# Mutating a nanobody against mouse group V phospholipase A2

The target was mouse group V phospholipase A2: MKGLLTLAWFLACSVPAVPGGLLELKSMIEKVTGKNAFKNYGFYGCYCGWGGRGTPKDGTDWCCQMHDRCYGQLEEKDCAIRTQSYDYRYTNGLVICEHDSFCPMRLCACDRKLVYCLRRNLWTYNPLYQYYPNFLC

The starting nanobody, numbered sequentially rather than by an antibody scheme, was: DVQLQESGGGLVQAGGSLRLSCAASGSILSFPAMGWWRQAPGKEREFVARIFDGEDIFLADSVKGRFTISIDSAENTLALQMNRLKPEDTAVYYCFAANLGQYWGQGTQVTVSS

Folding the sequences together gives this model.
Amino acid sequence: MKGLLTLAWFLACSVPAVPGGLLELKSMIEKVTGKNAFKNYGFYGCYCGWGGRGTPKDGTDWCCQMHDRCYGQLEEKDCAIRTQSYDYRYTNGLVICEHDSFCPMRLCACDRKLVYCLRRNLWTYNPLYQYYPNFLC
Amino acid sequence: DVQLQESGGGLVQAGGSLRLSCAASGSILSFPAMGWWRQAPGKEREFVARIFDGEDIFLADSVKGRFTISIDSAENTLALQMNRLKPEDTAVYYCFAANLGQYWGQGTQVTVSS
């Protein structure tokens, strides 16, 4: 949960010289969904952007909840989820993670699972949840 | 600490207009997202309008064609122009701003009489 708040701050500042990891996540979201990552997913629902509590608002929010859990598992394995860089390619609708090392590969896999989930849920994306108040969760 | 203050609320006849303003204690350009929510008596707070990055606007279906959201950089204010008001627009209107946190004003009452 805590890592997503830092991601939202990072994306809000729009600074191109930000360390890796978060740049790859931003890039992957934008390539796979076709949507600006911060605007559309930075504060979506109860779980997108900065983690939270309560019942996910919809499928898109659920994707973010699962992603929060994926990152939490990597933190338990001592991966630096906010700063770990990885390489990936996006071609023909597929995200290809290009690592054999545990942390970069698993981080890329968490992000890949997220973006595929977000794409599957684009049809129900609700702009009313785009800046959802925390106290309603 | 960011502070937001709404003004411009009041009583208006159906079909009339009001302009709400929201002043921020710092530069409003430091908030990528700003907007308005409202809460009618006995109802949950609901979305009205937002502006992202000063130019990307989204309005709730119930207010499209009647409400306009804008930023006045010279006055450092967010504005909501409300035209063709209906009794169902009666609510407390809240300004919000978002960056890494979410900030809310205290609200201003808008009452539309029949």

All structures and binding effects described here were computed, so they are predictions and not laboratory results.

## L100Q

Predicted binding was essentially unchanged by L100Q, in the nanobody's CDR3. The starting design had no reliable binding pose, and the new glutamine only grazed target A12 and W50. Swapping a hydrophobic side chain for a polar one offered no clear gain, so the starting sequence remained the parent.

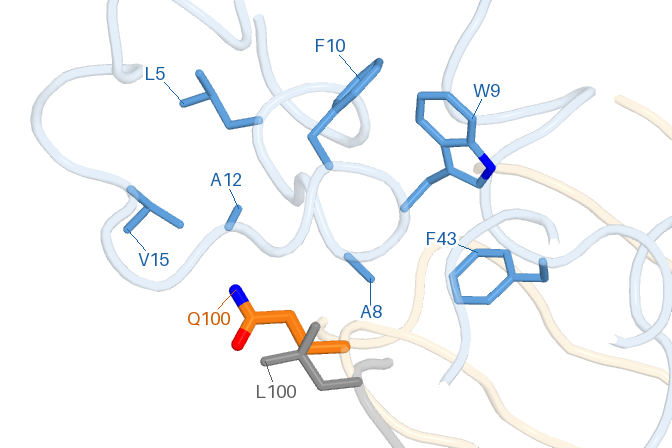
L100Q near target A12, W9 and F43, with the old side chain in gray, the new one in orange and target residues in blue. The close-ups each come from a single predicted structure, whose polar contacts are dashed; a bond that most other predictions lack is treated as absent in the text.

## F52V/Q102W

This double mutant was predicted to bind better, and a defined pose emerged. In CDR2, the smaller V52 rested against target K39 and Y131. In CDR3, W102 packed against target F43, Y131, Y132 and P133. Tryptophan offers aromatic rings and proline a much broader nonpolar face than glutamine does, which plausibly helped, though the two mutations were not separated. Both were carried forward as the new parent.

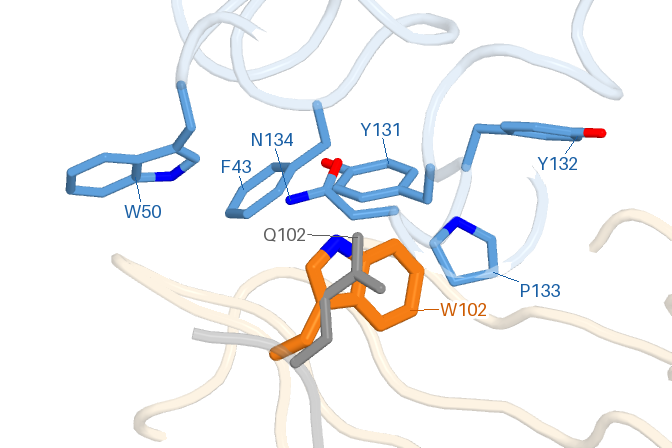
Q102W among target F43, Y131, Y132 and P133.

## F58I/L100W

F58I/L100W was predicted to weaken binding sharply. In the parent, CDR2 residue F58 lay against target P127 and L128, while L100 only brushed target F43 and W50. The mutant had no dependable pose. Isoleucine may have been a poor substitute for the flat ring, or tryptophan too bulky at position 100. Neither was kept.

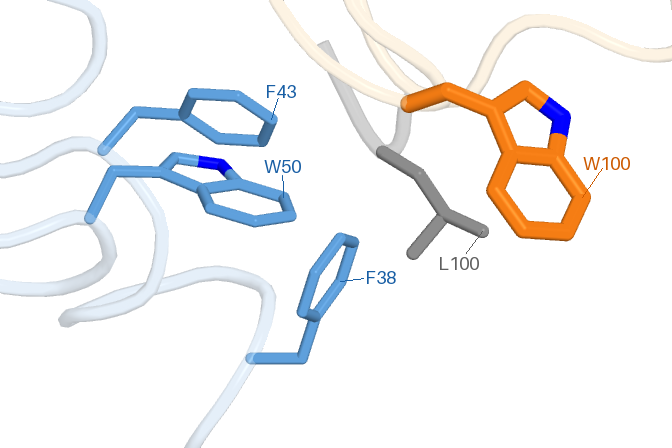
L100W near target F38, F43 and W50, with the mutant superimposed on the parent's pose.

## L100Q with V52 and W102 in place

On the new parent, L100Q left predicted binding about the same. Leucine had made glancing contact with target F43 and W50, and glutamine retained only the touch on W50. Position 100 appeared to be peripheral, with little packing to lose. The parent kept its leucine.

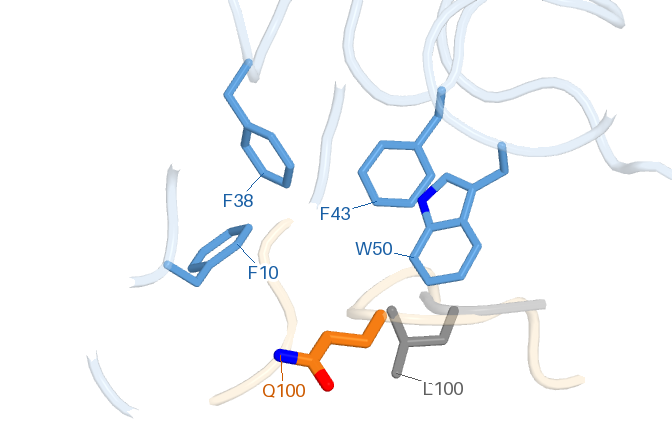
L100Q beside target F38, F43 and W50.

## P32T

The CDR1 mutation P32T was expected to enhance affinity. Proline had just reached target F38, whereas threonine lightly touched both F38 and Y131. Such faint contacts hardly explain the gain. Replacing proline frees the backbone and restores an amide hydrogen, so the loop may have settled more comfortably. T32 joined the parent.

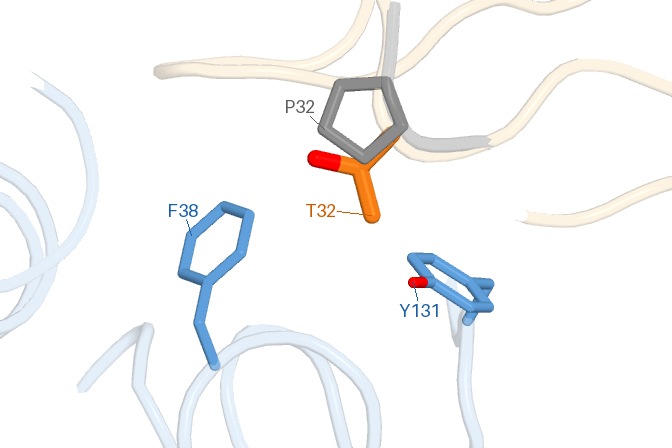
P32T near target F38 and Y131, with the previous binder superimposed on the new pose.

## R50K/L100S

Predicted binding was greatly reduced by R50K/L100S, and no reliable pose remained. The binder's R50, in CDR2, had hydrogen-bonded to target Q130 and the backbone of P127 while packing against Q130 and Y131. L100 had merely skimmed target W50.

Lysine preserves the positive charge but lacks arginine's flat guanidinium group, which can donate hydrogen bonds in several directions. That made R50K the likelier cause, although serine's share was unknown. The parent stayed as it was.

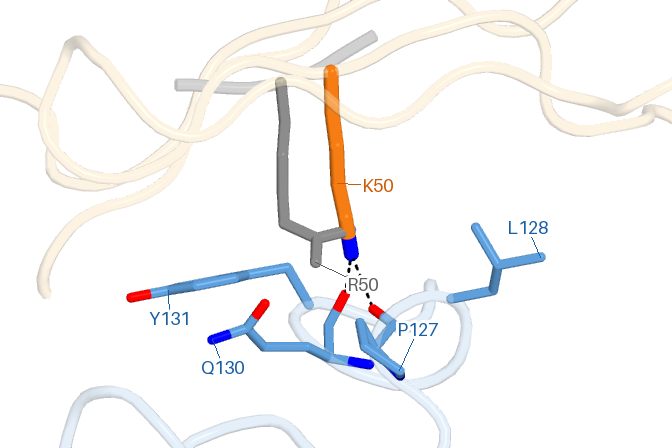
R50K beside target P127, Q130 and Y131.

## R50T

R50T alone was predicted to bind far worse, also without a dependable pose. Threonine is probably too short to reach target P127 and Q130 or to lie along Y131 as arginine did. This single mutation tied the loss directly to position 50, and arginine was retained.

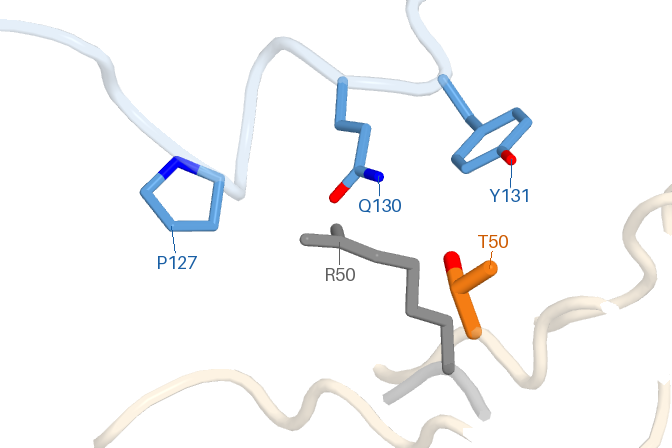
R50T near target P127, Q130 and Y131.

## T32F/L100K

A steep drop in affinity was expected for T32F/L100K, which could not be placed confidently on the target. T32 had lightly touched target F38 and Y131, and L100 had grazed W50. Phenylalanine might have crowded a spot suited to a small residue, but lysine also introduced a charge near aromatic surface. The effects could not be separated, and both mutations were dropped.

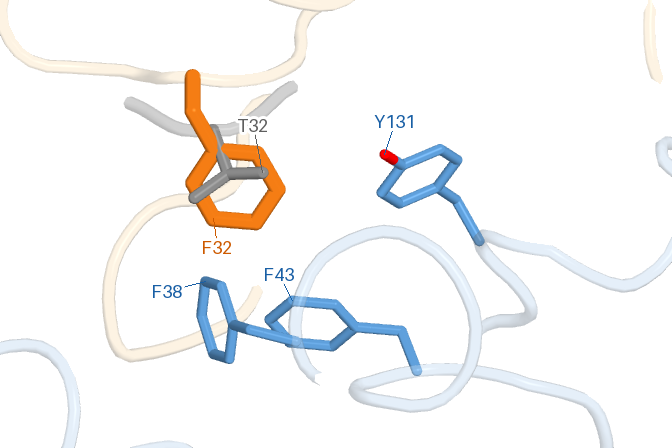
T32F near target F38, F43 and Y131.

## A98V/G101A

This pair of CDR3 mutations was predicted to strengthen binding. V98 packed against target F43 and Y131, as alanine had, but with two more methyl groups to fill the space. G101 had brushed target F43 and W50, whereas A101 made no consistent contact. Elsewhere, the binder's framework residue W37 gained packing against target Y132.

A snugger fit at 98, a stiffer loop without glycine, or both could have accounted for the improvement. The double mutant became the parent.

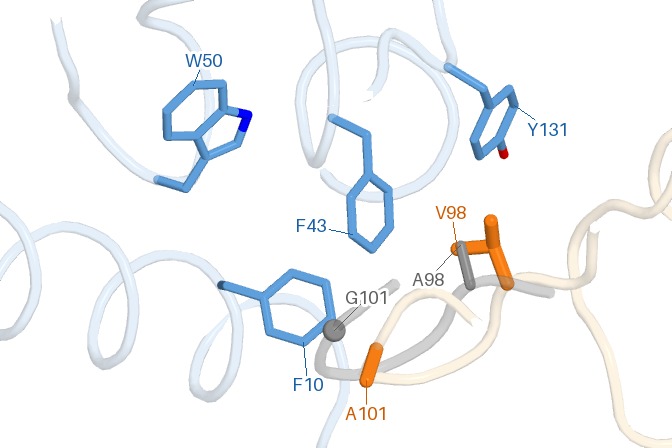
A98V/G101A near target F43, W50 and Y131.

## A33L/F58L

A33L/F58L was predicted to bind much worse and lost the defined pose. In CDR1, A33 had sat against target Y131, where a leucine may not have had room. F58L also removed the aromatic ring from target P127 and L128. Either could have been responsible, and the parent was unchanged.

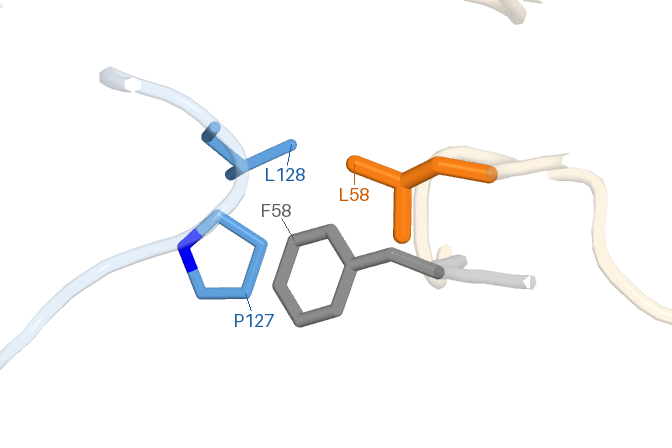
F58L beside target P127 and L128.

## F58E

On its own, F58E was expected to reduce affinity severely. Glutamate still packed against target P127 but lost the contact that phenylalanine had made with L128. These nonpolar side chains offer a carboxylate no partner, so the mutant probably paid for shedding water as well as for lost packing. F58 stayed.

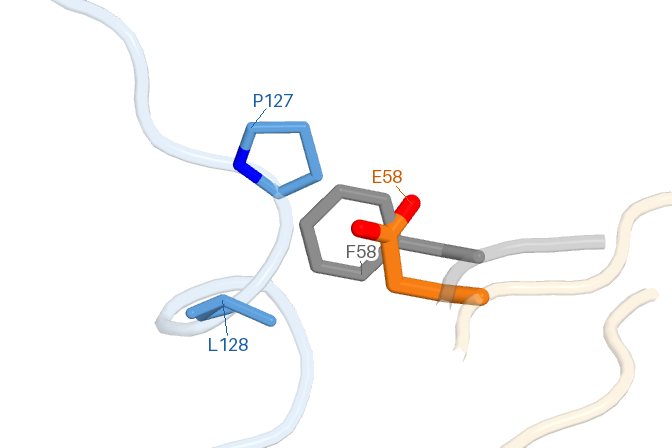
F58E next to target P127 and L128.

## F58V/V98R

With F58V/V98R, predicted binding fell heavily and no credible pose was found. Valine offered less surface than the phenylalanine that had covered target P127 and L128. Arginine put a long, charged side chain where V98 had nestled against target F43 and Y131. Both were plausible liabilities, and neither was carried forward.

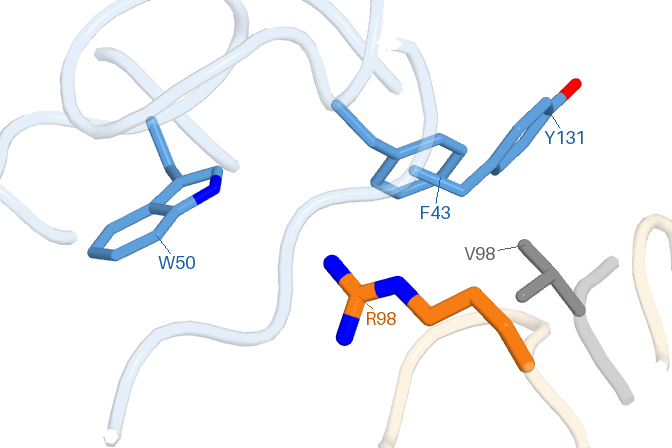
V98R near target F43, W50 and Y131.

## T32I/R50Y

T32I/R50Y was predicted to weaken binding greatly, leaving the pose unresolved. Isoleucine replaced the small, polar threonine beside target F38 and Y131. Tyrosine, with one hydroxyl on a rigid ring, was unlikely to reproduce arginine's hydrogen bonds to target P127 and Q130. The loss fitted the other substitutions of R50, so it said little about I32. The parent was retained.

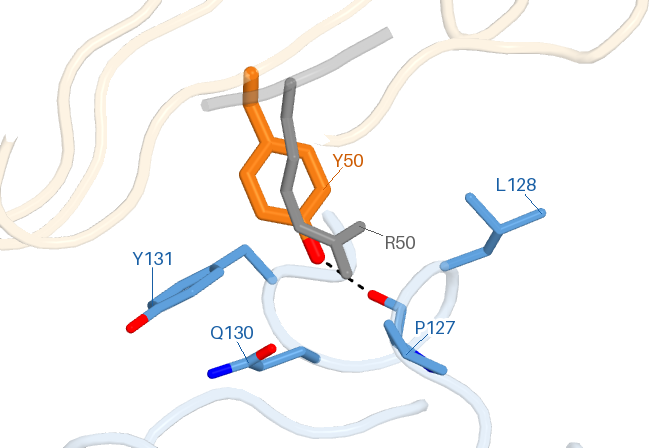
R50Y among target P127, L128, Q130 and Y131.

## A101S

A101S made no appreciable difference to predicted binding. Alanine had no steady contact with the target, and serine only grazed target W50. An added hydroxyl seemed to matter little at the edge of the interface, and the parent kept A101.

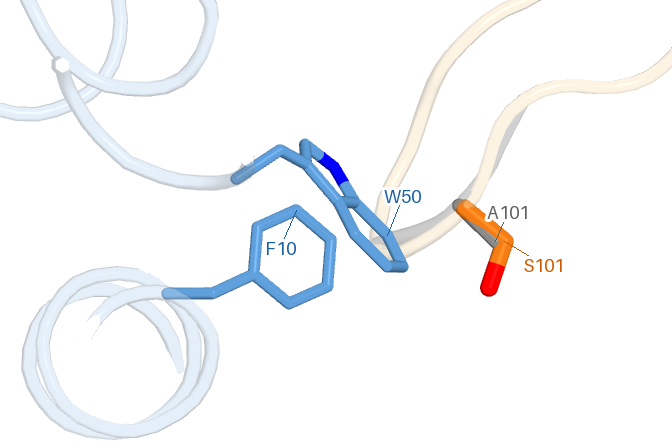
A101S near target F10 and W50.

## V52I/N99R

This mutant was expected to reduce affinity. V52 had packed against both target K39 and Y131, but I52 kept only Y131. In CDR3, R99 added a faint touch on target L11 to those that asparagine had made on F38 and F43. Isoleucine's extra carbon may have disturbed the fit, or arginine may have suited its nonpolar neighbors poorly. Neither was adopted.

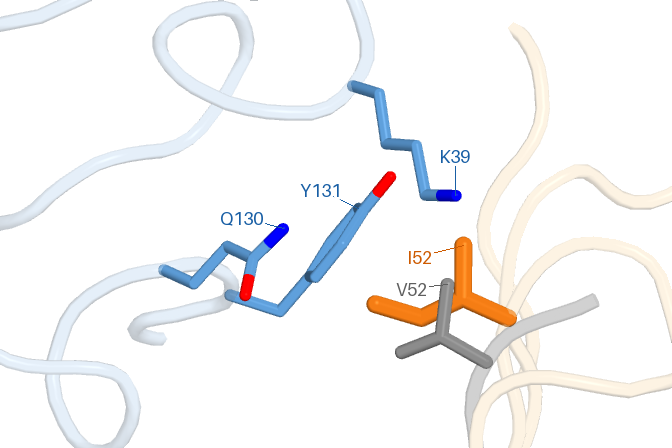
V52I beside target K39, Q130 and Y131.

## V52F/N99D

V52F/N99D was predicted to bind far worse. Restoring the original phenylalanine at 52 preserved packing with target K39 and Y131, while D99 lost asparagine's slight contact with F38 and still brushed F43. These small contact changes did not explain so large a drop. Extra bulk at 52 or a negative charge near aromatic rings may have contributed. The parent stood.

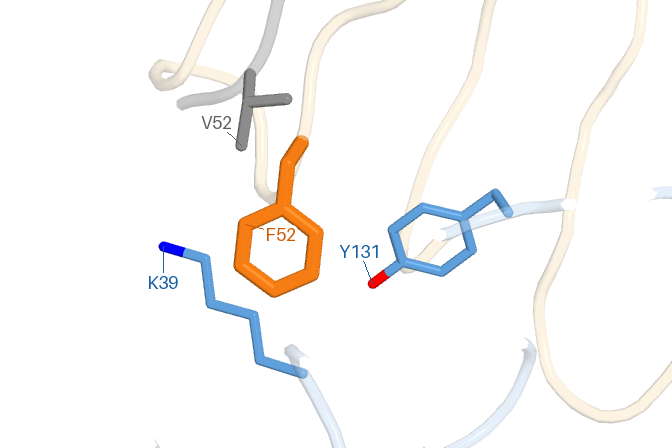
V52F beside target K39 and Y131.

## The final design

The best design carried P32T/F52V/A98V/G101A/Q102W. It was predicted to bind far better than the starting nanobody, although confidence in its modelled interface was only moderate.

Its sequence was: DVQLQESGGGLVQAGGSLRLSCAASGSILSFTAMGWWRQAPGKEREFVARIVDGEDIFLADSVKGRFTISIDSAENTLALQMNRLKPEDTAVYYCFAVNLAWYWGQGTQVTVSS

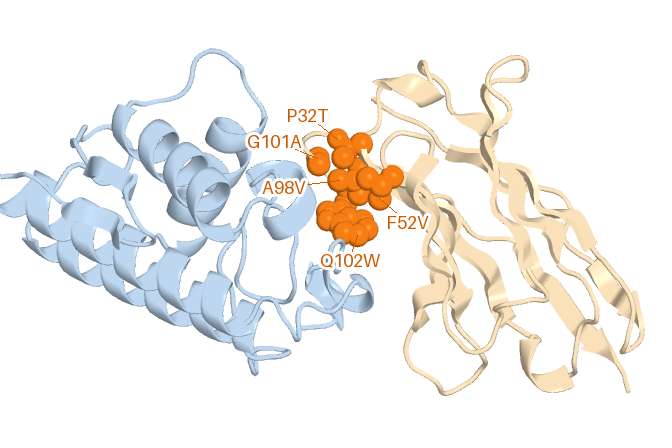
The whole final complex, with the target in pale blue, the binder in pale orange and the side chains that differ from the start as orange spheres.

## What this target wants from a binder

The predictions favored nonpolar packing around target Y131, which was contacted by binder A33, R50, V52, V98 and W102. The broad ring of W102 also covered target F43, Y132 and P133. Small residues at 33 and 52 and a compact hydrophobic one at 98 completed this cluster, though their individual contributions were never isolated.

The clearest preferences were for arginine at 50, hydrogen-bonding to target Q130 and the P127 backbone, and phenylalanine at 58, covering target P127 and L128. Every mutant that replaced either was predicted to bind far worse, including single mutants at both sites. Binder D53 added a salt bridge to target K39. The framework contributed too, with W37 against target Y132, P133 and L136, R45 against F135, F47 against L128, and W104 against P133 and F135.

Threonine was favored over proline at 32, while glutamine at 100 and serine at 101 were tolerated without predicted benefit. The predictions argued most firmly against replacing R50 or F58. More tentatively, since the evidence came from double mutants, they disfavored added bulk at 32, 33 and 52 and charged side chains at 98 and 99.